Biochemist: What surface does this nanobody cover on its target, a tetratricopeptide repeat protein from Clostridium?

The target sequence is: MFDNYISIGRNFMTEKNYLKALKFFKKAYECKDGKEDIDLILDLAFLYDKIAHFDLAEKMYRRVLELDDTNAIAYYGLGIIYDDDEMYEEAIEYYKKAIENDNKYEKAYFFLANAYDELGNKKEAIKNYKEVLKLNPKDLWANANLGCIYDELEDTKLAL

The starting nanobody is: QVQLQESGGGLVQAGGSLRLSCAASGTIAFIDSMGWYRQAPGKEREFVATILGRRIKIYADSVKGRFTISRDNAKNTVYLQMNSLKPEDTAVYYCAVGLDDSPDPDYWGQGTQVTVSS

Structural biologist: A mostly helical face, with an aromatic patch flanked by lysines and acidic residues. All structures and binding outcomes here are computational estimates, not measurements. Numbering runs sequentially along each chain, without an antibody scheme.

Biochemist: What does D100L/P103V/D106N do in CDR3?

Structural biologist: Both aspartates form salt bridges with target Lys16, and the proline rests against target Trp141. The mutant underperforms badly in silico, with no reliable pose. Removing both charges facing Lys16 may be responsible.

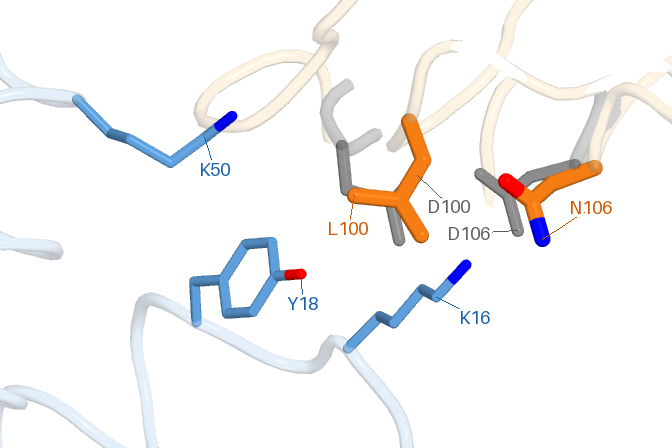
D100L/D106N overlaid on the earlier pose, with old side chains gray, new ones orange, and target Lys16, Tyr18 and Lys50 blue. Throughout, dashed lines are the polar contacts of just the one model drawn; the discussion ignores those that don't recur across predictions.

Biochemist: And S102V/D106Y?

Structural biologist: The serine grazes target Lys107 and Trp141, while the aspartate pairs with Lys16. Binding is predicted to weaken sharply. No convincing complex emerges, though lost charge is again a suspect.

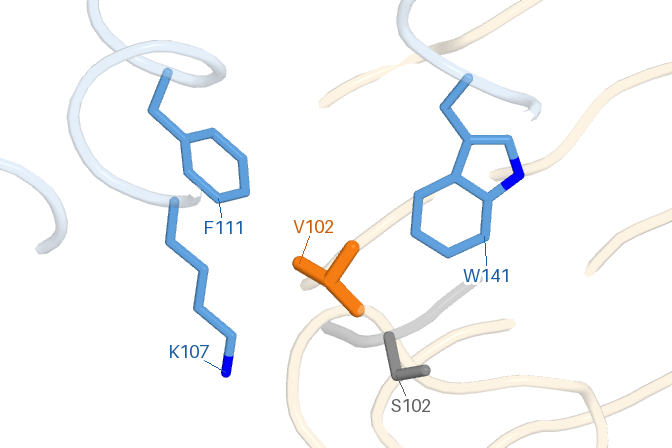
S102V beside target Lys107, Phe111 and Trp141.

Biochemist: What about S33F/T50Y?

Structural biologist: These small residues, in CDR1 and CDR2, both touch target Trp141. The mutant heavily underperforms in silico and cannot be placed confidently. Two added rings probably crowd the tryptophan.

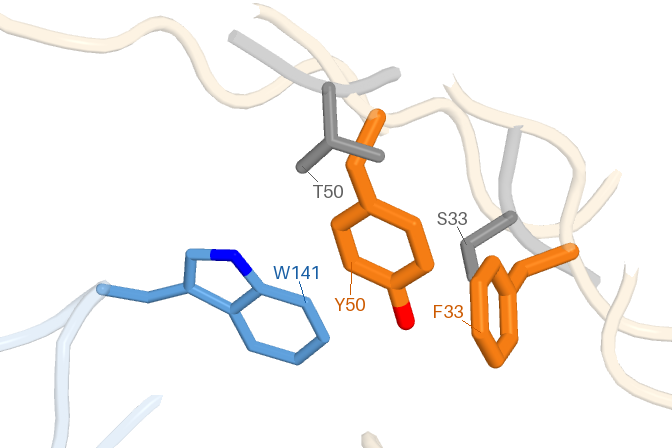
S33F/T50Y around target Trp141.

Biochemist: How does F30K/L52Y/I58E/Y59R fare?

Structural biologist: Binder Phe30 contacts target Tyr18, Leu19, Lys50 and Ile51, and binder Leu52 meets the target's aromatic patch: Phe110, Phe111 and Trp141. The isoleucine touches target Trp141 and Asn145, while the tyrosine skims Ala144 and Cys148. The set is predicted to diminish binding greatly. Without a dependable pose, I can only suspect that charge and bulk disrupt nonpolar packing.

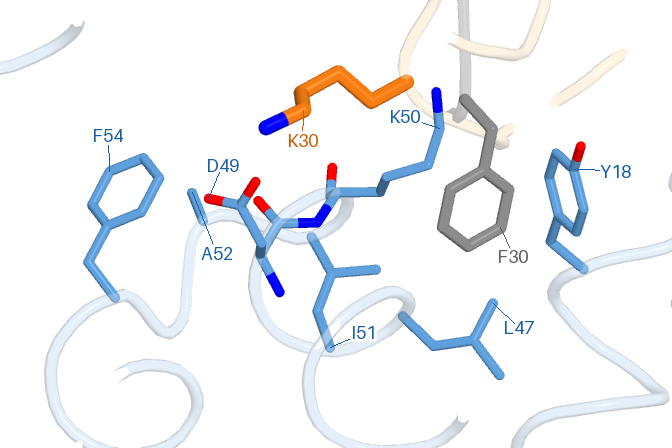
F30K overlaid on the earlier pose, near target Tyr18, Lys50 and Ile51.

Biochemist: And L52I/G53R/D101F?

Structural biologist: The leucine sits on the aromatic patch, the glycine has no steady partner, and the aspartate hydrogen-bonds to target Tyr76 and Lys107. This mutant outperforms the start in silico and becomes the best design so far. Binder Ile52 keeps the patch, Arg53 forms salt bridges with target Asp49 and Asp84, and binder Phe101 lies against target Lys107 and all three aromatics. Both charge pairing and burial plausibly help, although binder Phe30 loses several contacts.

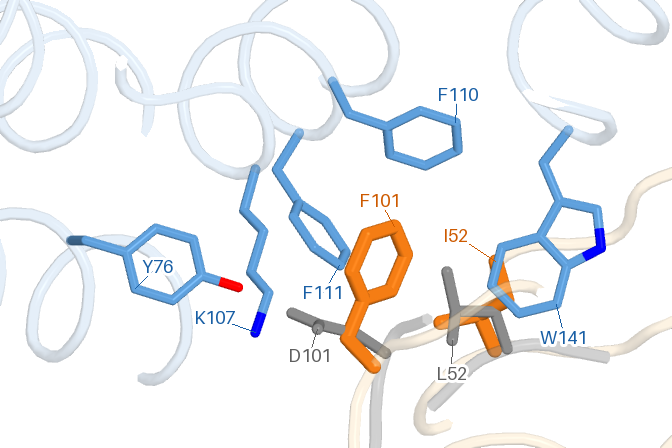
L52I/D101F with target Tyr76, Lys107, Phe110, Phe111 and Trp141.

Biochemist: From there, what does I28T/I52P/R53K do?

Structural biologist: Binder Ile28 touches target Leu19, and the other two make the contacts just described. Predicted binding weakens markedly. The threonine loses contact, the proline only brushes target Trp141, and the lysine hydrogen-bonds to target Lys50's backbone instead of pairing with the aspartates. The CDR2 losses probably matter most.

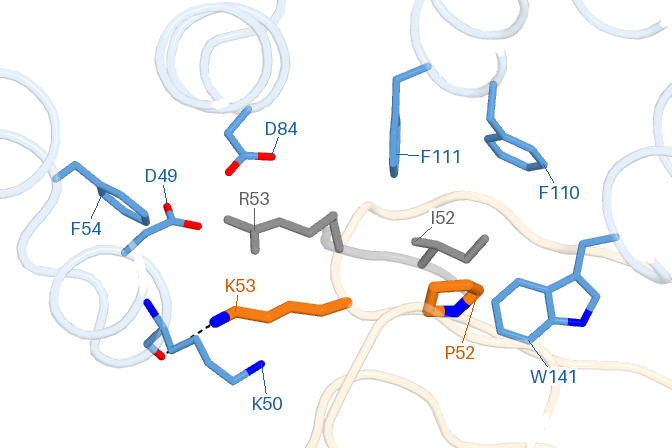
I52P/R53K with target Asp49, Lys50, Asp84 and Trp141.

Biochemist: What about F30Y/I58P/Y59F?

Structural biologist: The phenylalanine holds target Lys50, the isoleucine meets Phe110, Trp141 and Asn145, and the tyrosine is peripheral. Predicted binding is essentially unchanged, and the mutations are not kept. Binder Tyr30 retains a backbone hydrogen bond with target Lys50, and the proline still reaches Trp141 and Asn145, which may explain the tolerance.

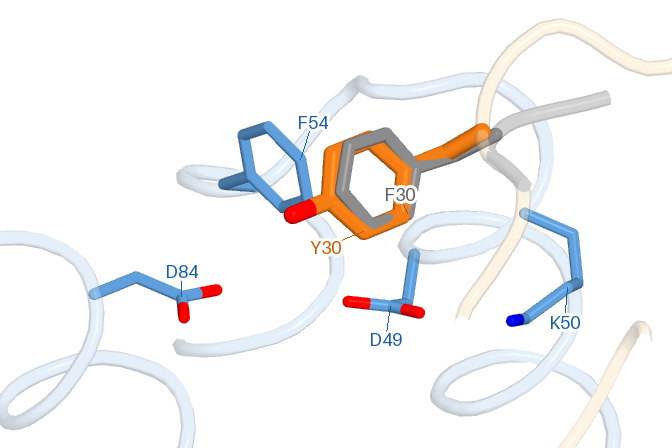
F30Y near target Asp49, Lys50, Phe54 and Asp84.

Biochemist: And I58V/P103D/D104I/P105A?

Structural biologist: Binder Ile58 and Pro103 both touch target Trp141; the other two lack steady contacts. The combination is predicted to boost binding and is carried forward. The valine keeps target Trp141 and Asn145, while the new aspartate hydrogen-bonds to target Leu140's backbone despite the like charge of nearby Asp139. Binder Arg55 also regains a hydrogen bond to target Asp83's backbone. These bonds may contribute, but no mutation is isolated.

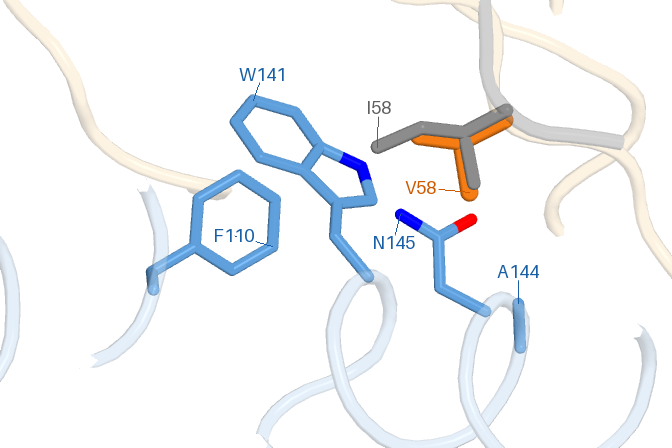
I58V beside target Phe110, Trp141, Ala144 and Asn145.

Biochemist: How about I52V/K57R?

Structural biologist: The isoleucine spans the aromatic patch, and the lysine hardly reaches target Asn145. This mutant underperforms in silico. Arginine stays marginal, while valine loses target Phe110, suggesting that it is too short.

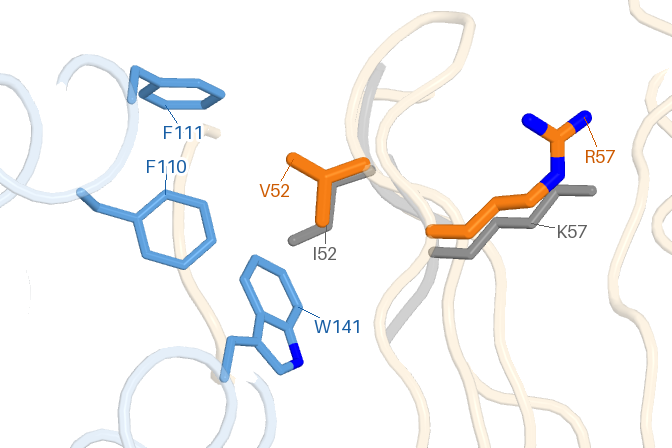
I52V/K57R with target Phe110, Phe111 and Trp141.

Biochemist: And F30M/D103I?

Structural biologist: The old residues hydrogen-bond to the target backbone at Lys50 and Leu140, respectively. The pair is predicted to diminish binding. Methionine preserves its backbone bond, but isoleucine's side chain cannot hydrogen-bond to Leu140, a plausible cost.

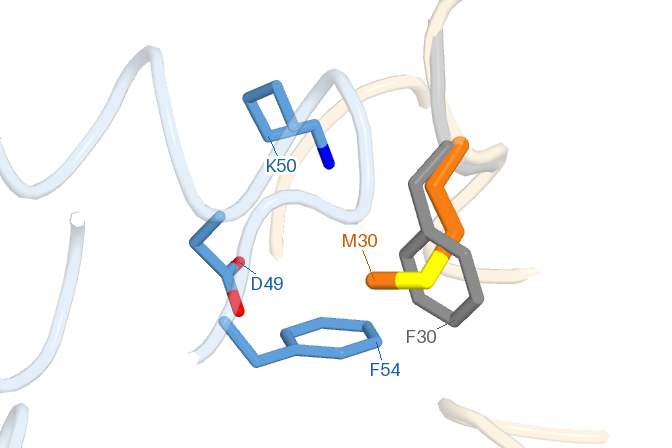
F30M near target Asp49, Lys50 and Phe54.

Biochemist: What happens with D32Q/I52V/D103N/D106M?

Structural biologist: In order, the original residues engage target Lys50, the aromatic patch, Leu140 and Lys16. The mutant underperforms severely in silico, leaving its placement uncertain. Removing salt bridges to both lysines probably compounds the shortening at binder position 52.

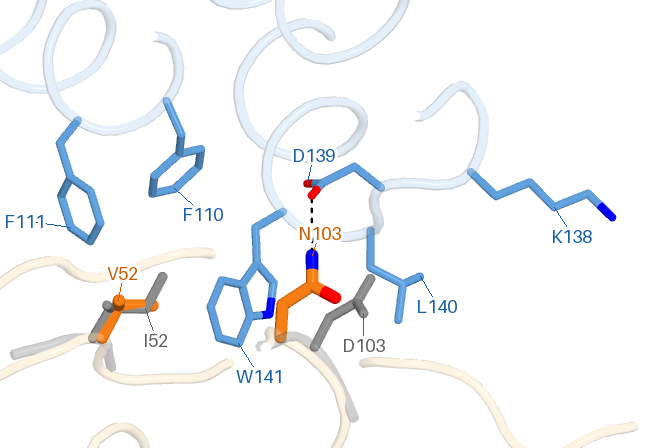
I52V/D103N with target Phe110, Phe111, Asp139, Leu140 and Trp141.

Biochemist: And I28V/I52Y?

Structural biologist: These isoleucines contact target Leu19 and the aromatic patch, respectively. Binding is predicted to weaken greatly. Valine keeps Leu19, but tyrosine retains only target Phe111, so its ring seems too large to fit.

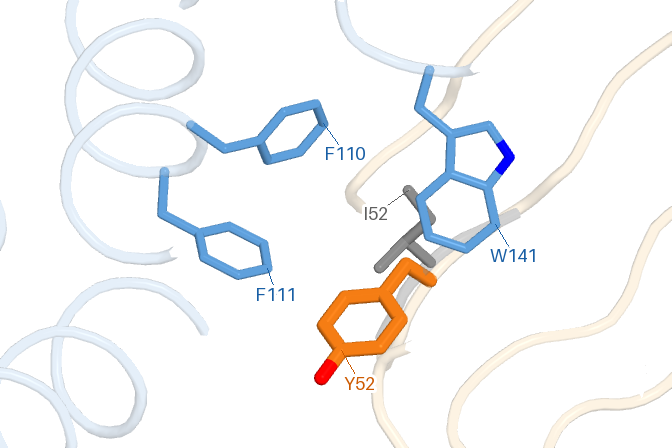
I52Y against target Phe110, Phe111 and Trp141.

Biochemist: What of A29Q/Y59F/D100G/D103E?

Structural biologist: The first two make only glancing contacts. Binder Asp100 engages target Lys16 and Phe46, and binder Asp103 bonds to target Leu140. In silico, the mutant underperforms. Glutamine settles against target Tyr18 and glutamate adds a bond to Trp141's backbone, but glycine gives up Lys16 and Phe46, perhaps outweighing those gains.

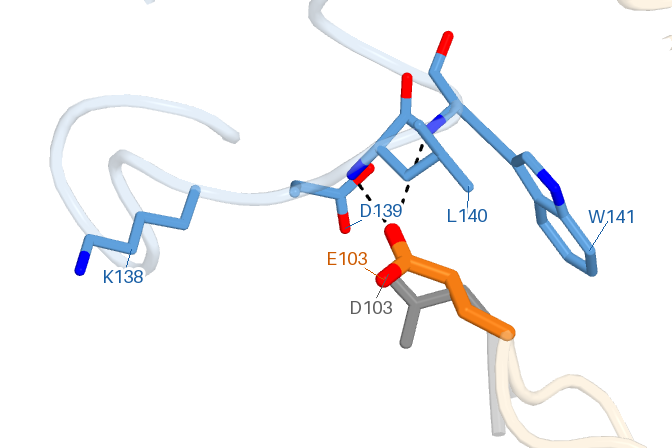
D103E beside target Lys138, Asp139, Leu140 and Trp141.

Biochemist: And V58W/L99D?

Structural biologist: The valine touches target Trp141 and Asn145; the leucine lies against Lys16 and has a backbone hydrogen bond with Lys50. Predicted binding diminishes steeply. Tryptophan keeps the valine's partners and aspartate gains a salt bridge to Lys16, but the Lys50 bond disappears and binder Ile52 loses target Phe110. The added bulk or charge may shift the fit.

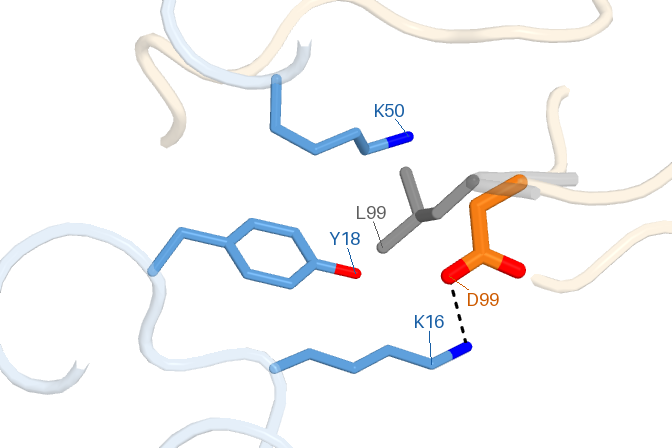
L99D near target Lys16, Tyr18 and Lys50.

Biochemist: How does T50Y/D100I do?

Structural biologist: The threonine touches target Trp141, and the aspartate meets Lys16 and Phe46. The mutant underperforms by a wide margin in silico, with no trustworthy pose. Crowding and a lost salt bridge are both plausible causes.

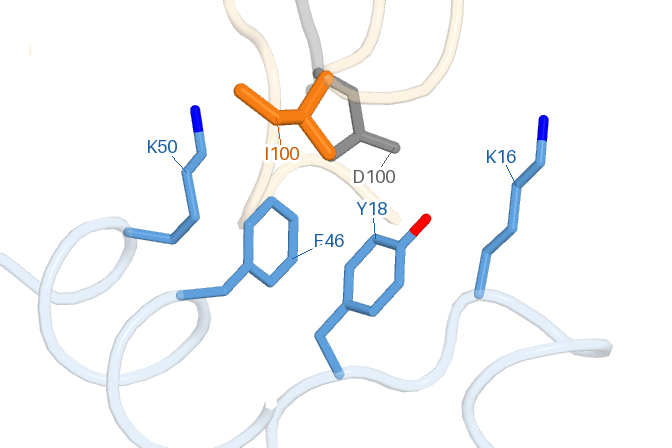
D100I with target Lys16, Tyr18, Phe46 and Lys50.

Biochemist: And I28T/D106E?

Structural biologist: The isoleucine contacts target Leu19, and the aspartate pairs with Lys16. These mutations are predicted to strengthen binding, giving the best design so far. Threonine only skims the target, glutamate keeps the salt bridge, and binder Ile104 now reaches target Trp141. Glutamate's extra length might help, but other contacts come and go, leaving the cause unclear.

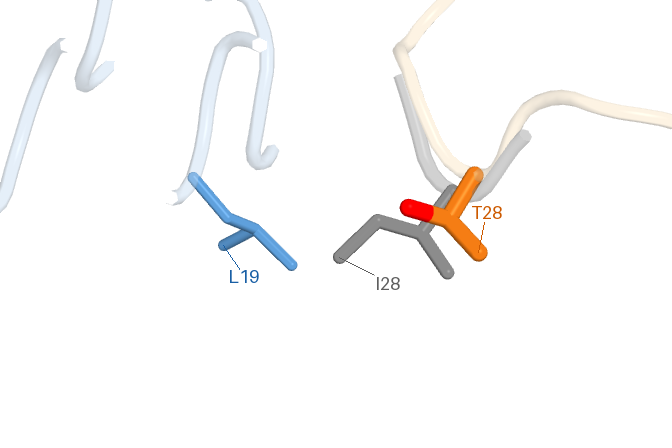
I28T beside target Leu19.

Biochemist: What about S33N/R55G/F101V/I104T?

Structural biologist: The arginine forms a salt bridge with target Glu86 and a hydrogen bond with Tyr88; the others all touch Trp141. This mutant underperforms in silico. Glycine loses the arginine's contacts, while the other replacements keep their partners. The missing arginine may be responsible, though reduced nonpolar bulk could contribute.

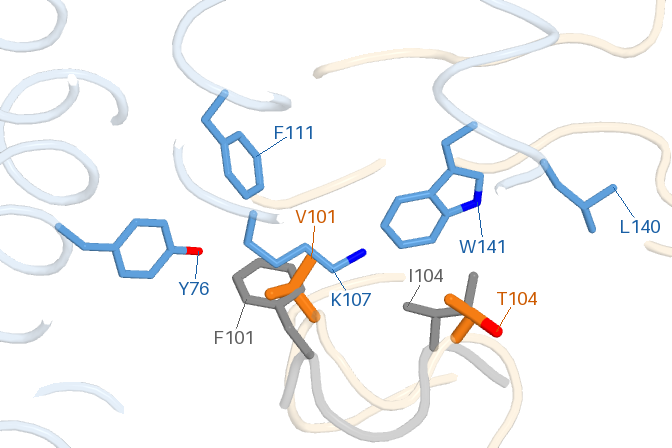
F101V/I104T with target Lys107, Phe111 and Trp141.

Biochemist: Which design is best overall?

Structural biologist: The one carrying I28T/L52I/G53R/I58V/D101F/P103D/D104I/P105A/D106E. It far outperforms the start in silico and has a confidently predicted interface.

Its sequence is: QVQLQESGGGLVQAGGSLRLSCAASGTTAFIDSMGWYRQAPGKEREFVATIIRRRIKVYADSVKGRFTISRDNAKNTVYLQMNSLKPEDTAVYYCAVGLDFSDIAEYWGQGTQVTVSS

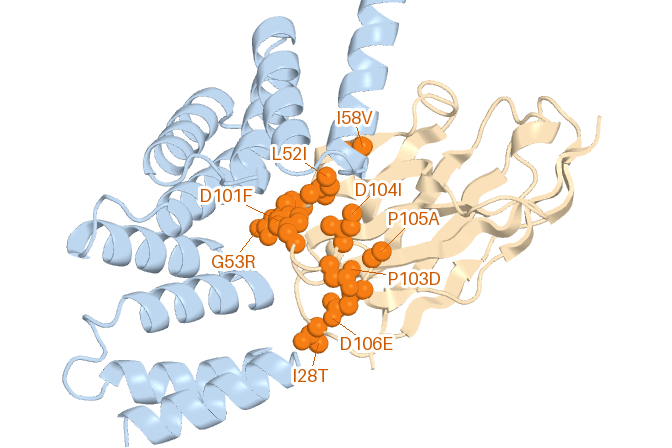
The final complex, with the target pale blue, the binder pale orange and side chains that differ from the start as orange spheres.

Biochemist: So what does this target want from a binder?

Structural biologist: The predictions favor closely fitted nonpolar side chains over target Phe110, Phe111 and Trp141, supplied by binder Ile52, Val58, Phe101 and Ile104, with small residues at 33 and 50. Around that core, they favor complementary charges: binder arginines at 53 to 55 facing target Asp49, Asp84, Asp85 and Glu86, and binder acids at 32 for target Lys50 and at 100 and 106 for target Lys16. Binder position 30 adds a backbone hydrogen bond and appears to accept either phenylalanine or tyrosine.

They disfavor mutants that shorten binder Ile52, put large rings at 33, 50, 52 or 58, replace Leu99 with an acid, or remove the acids facing the lysines. Because every mutant combines several mutations, each single-position preference remains an inference.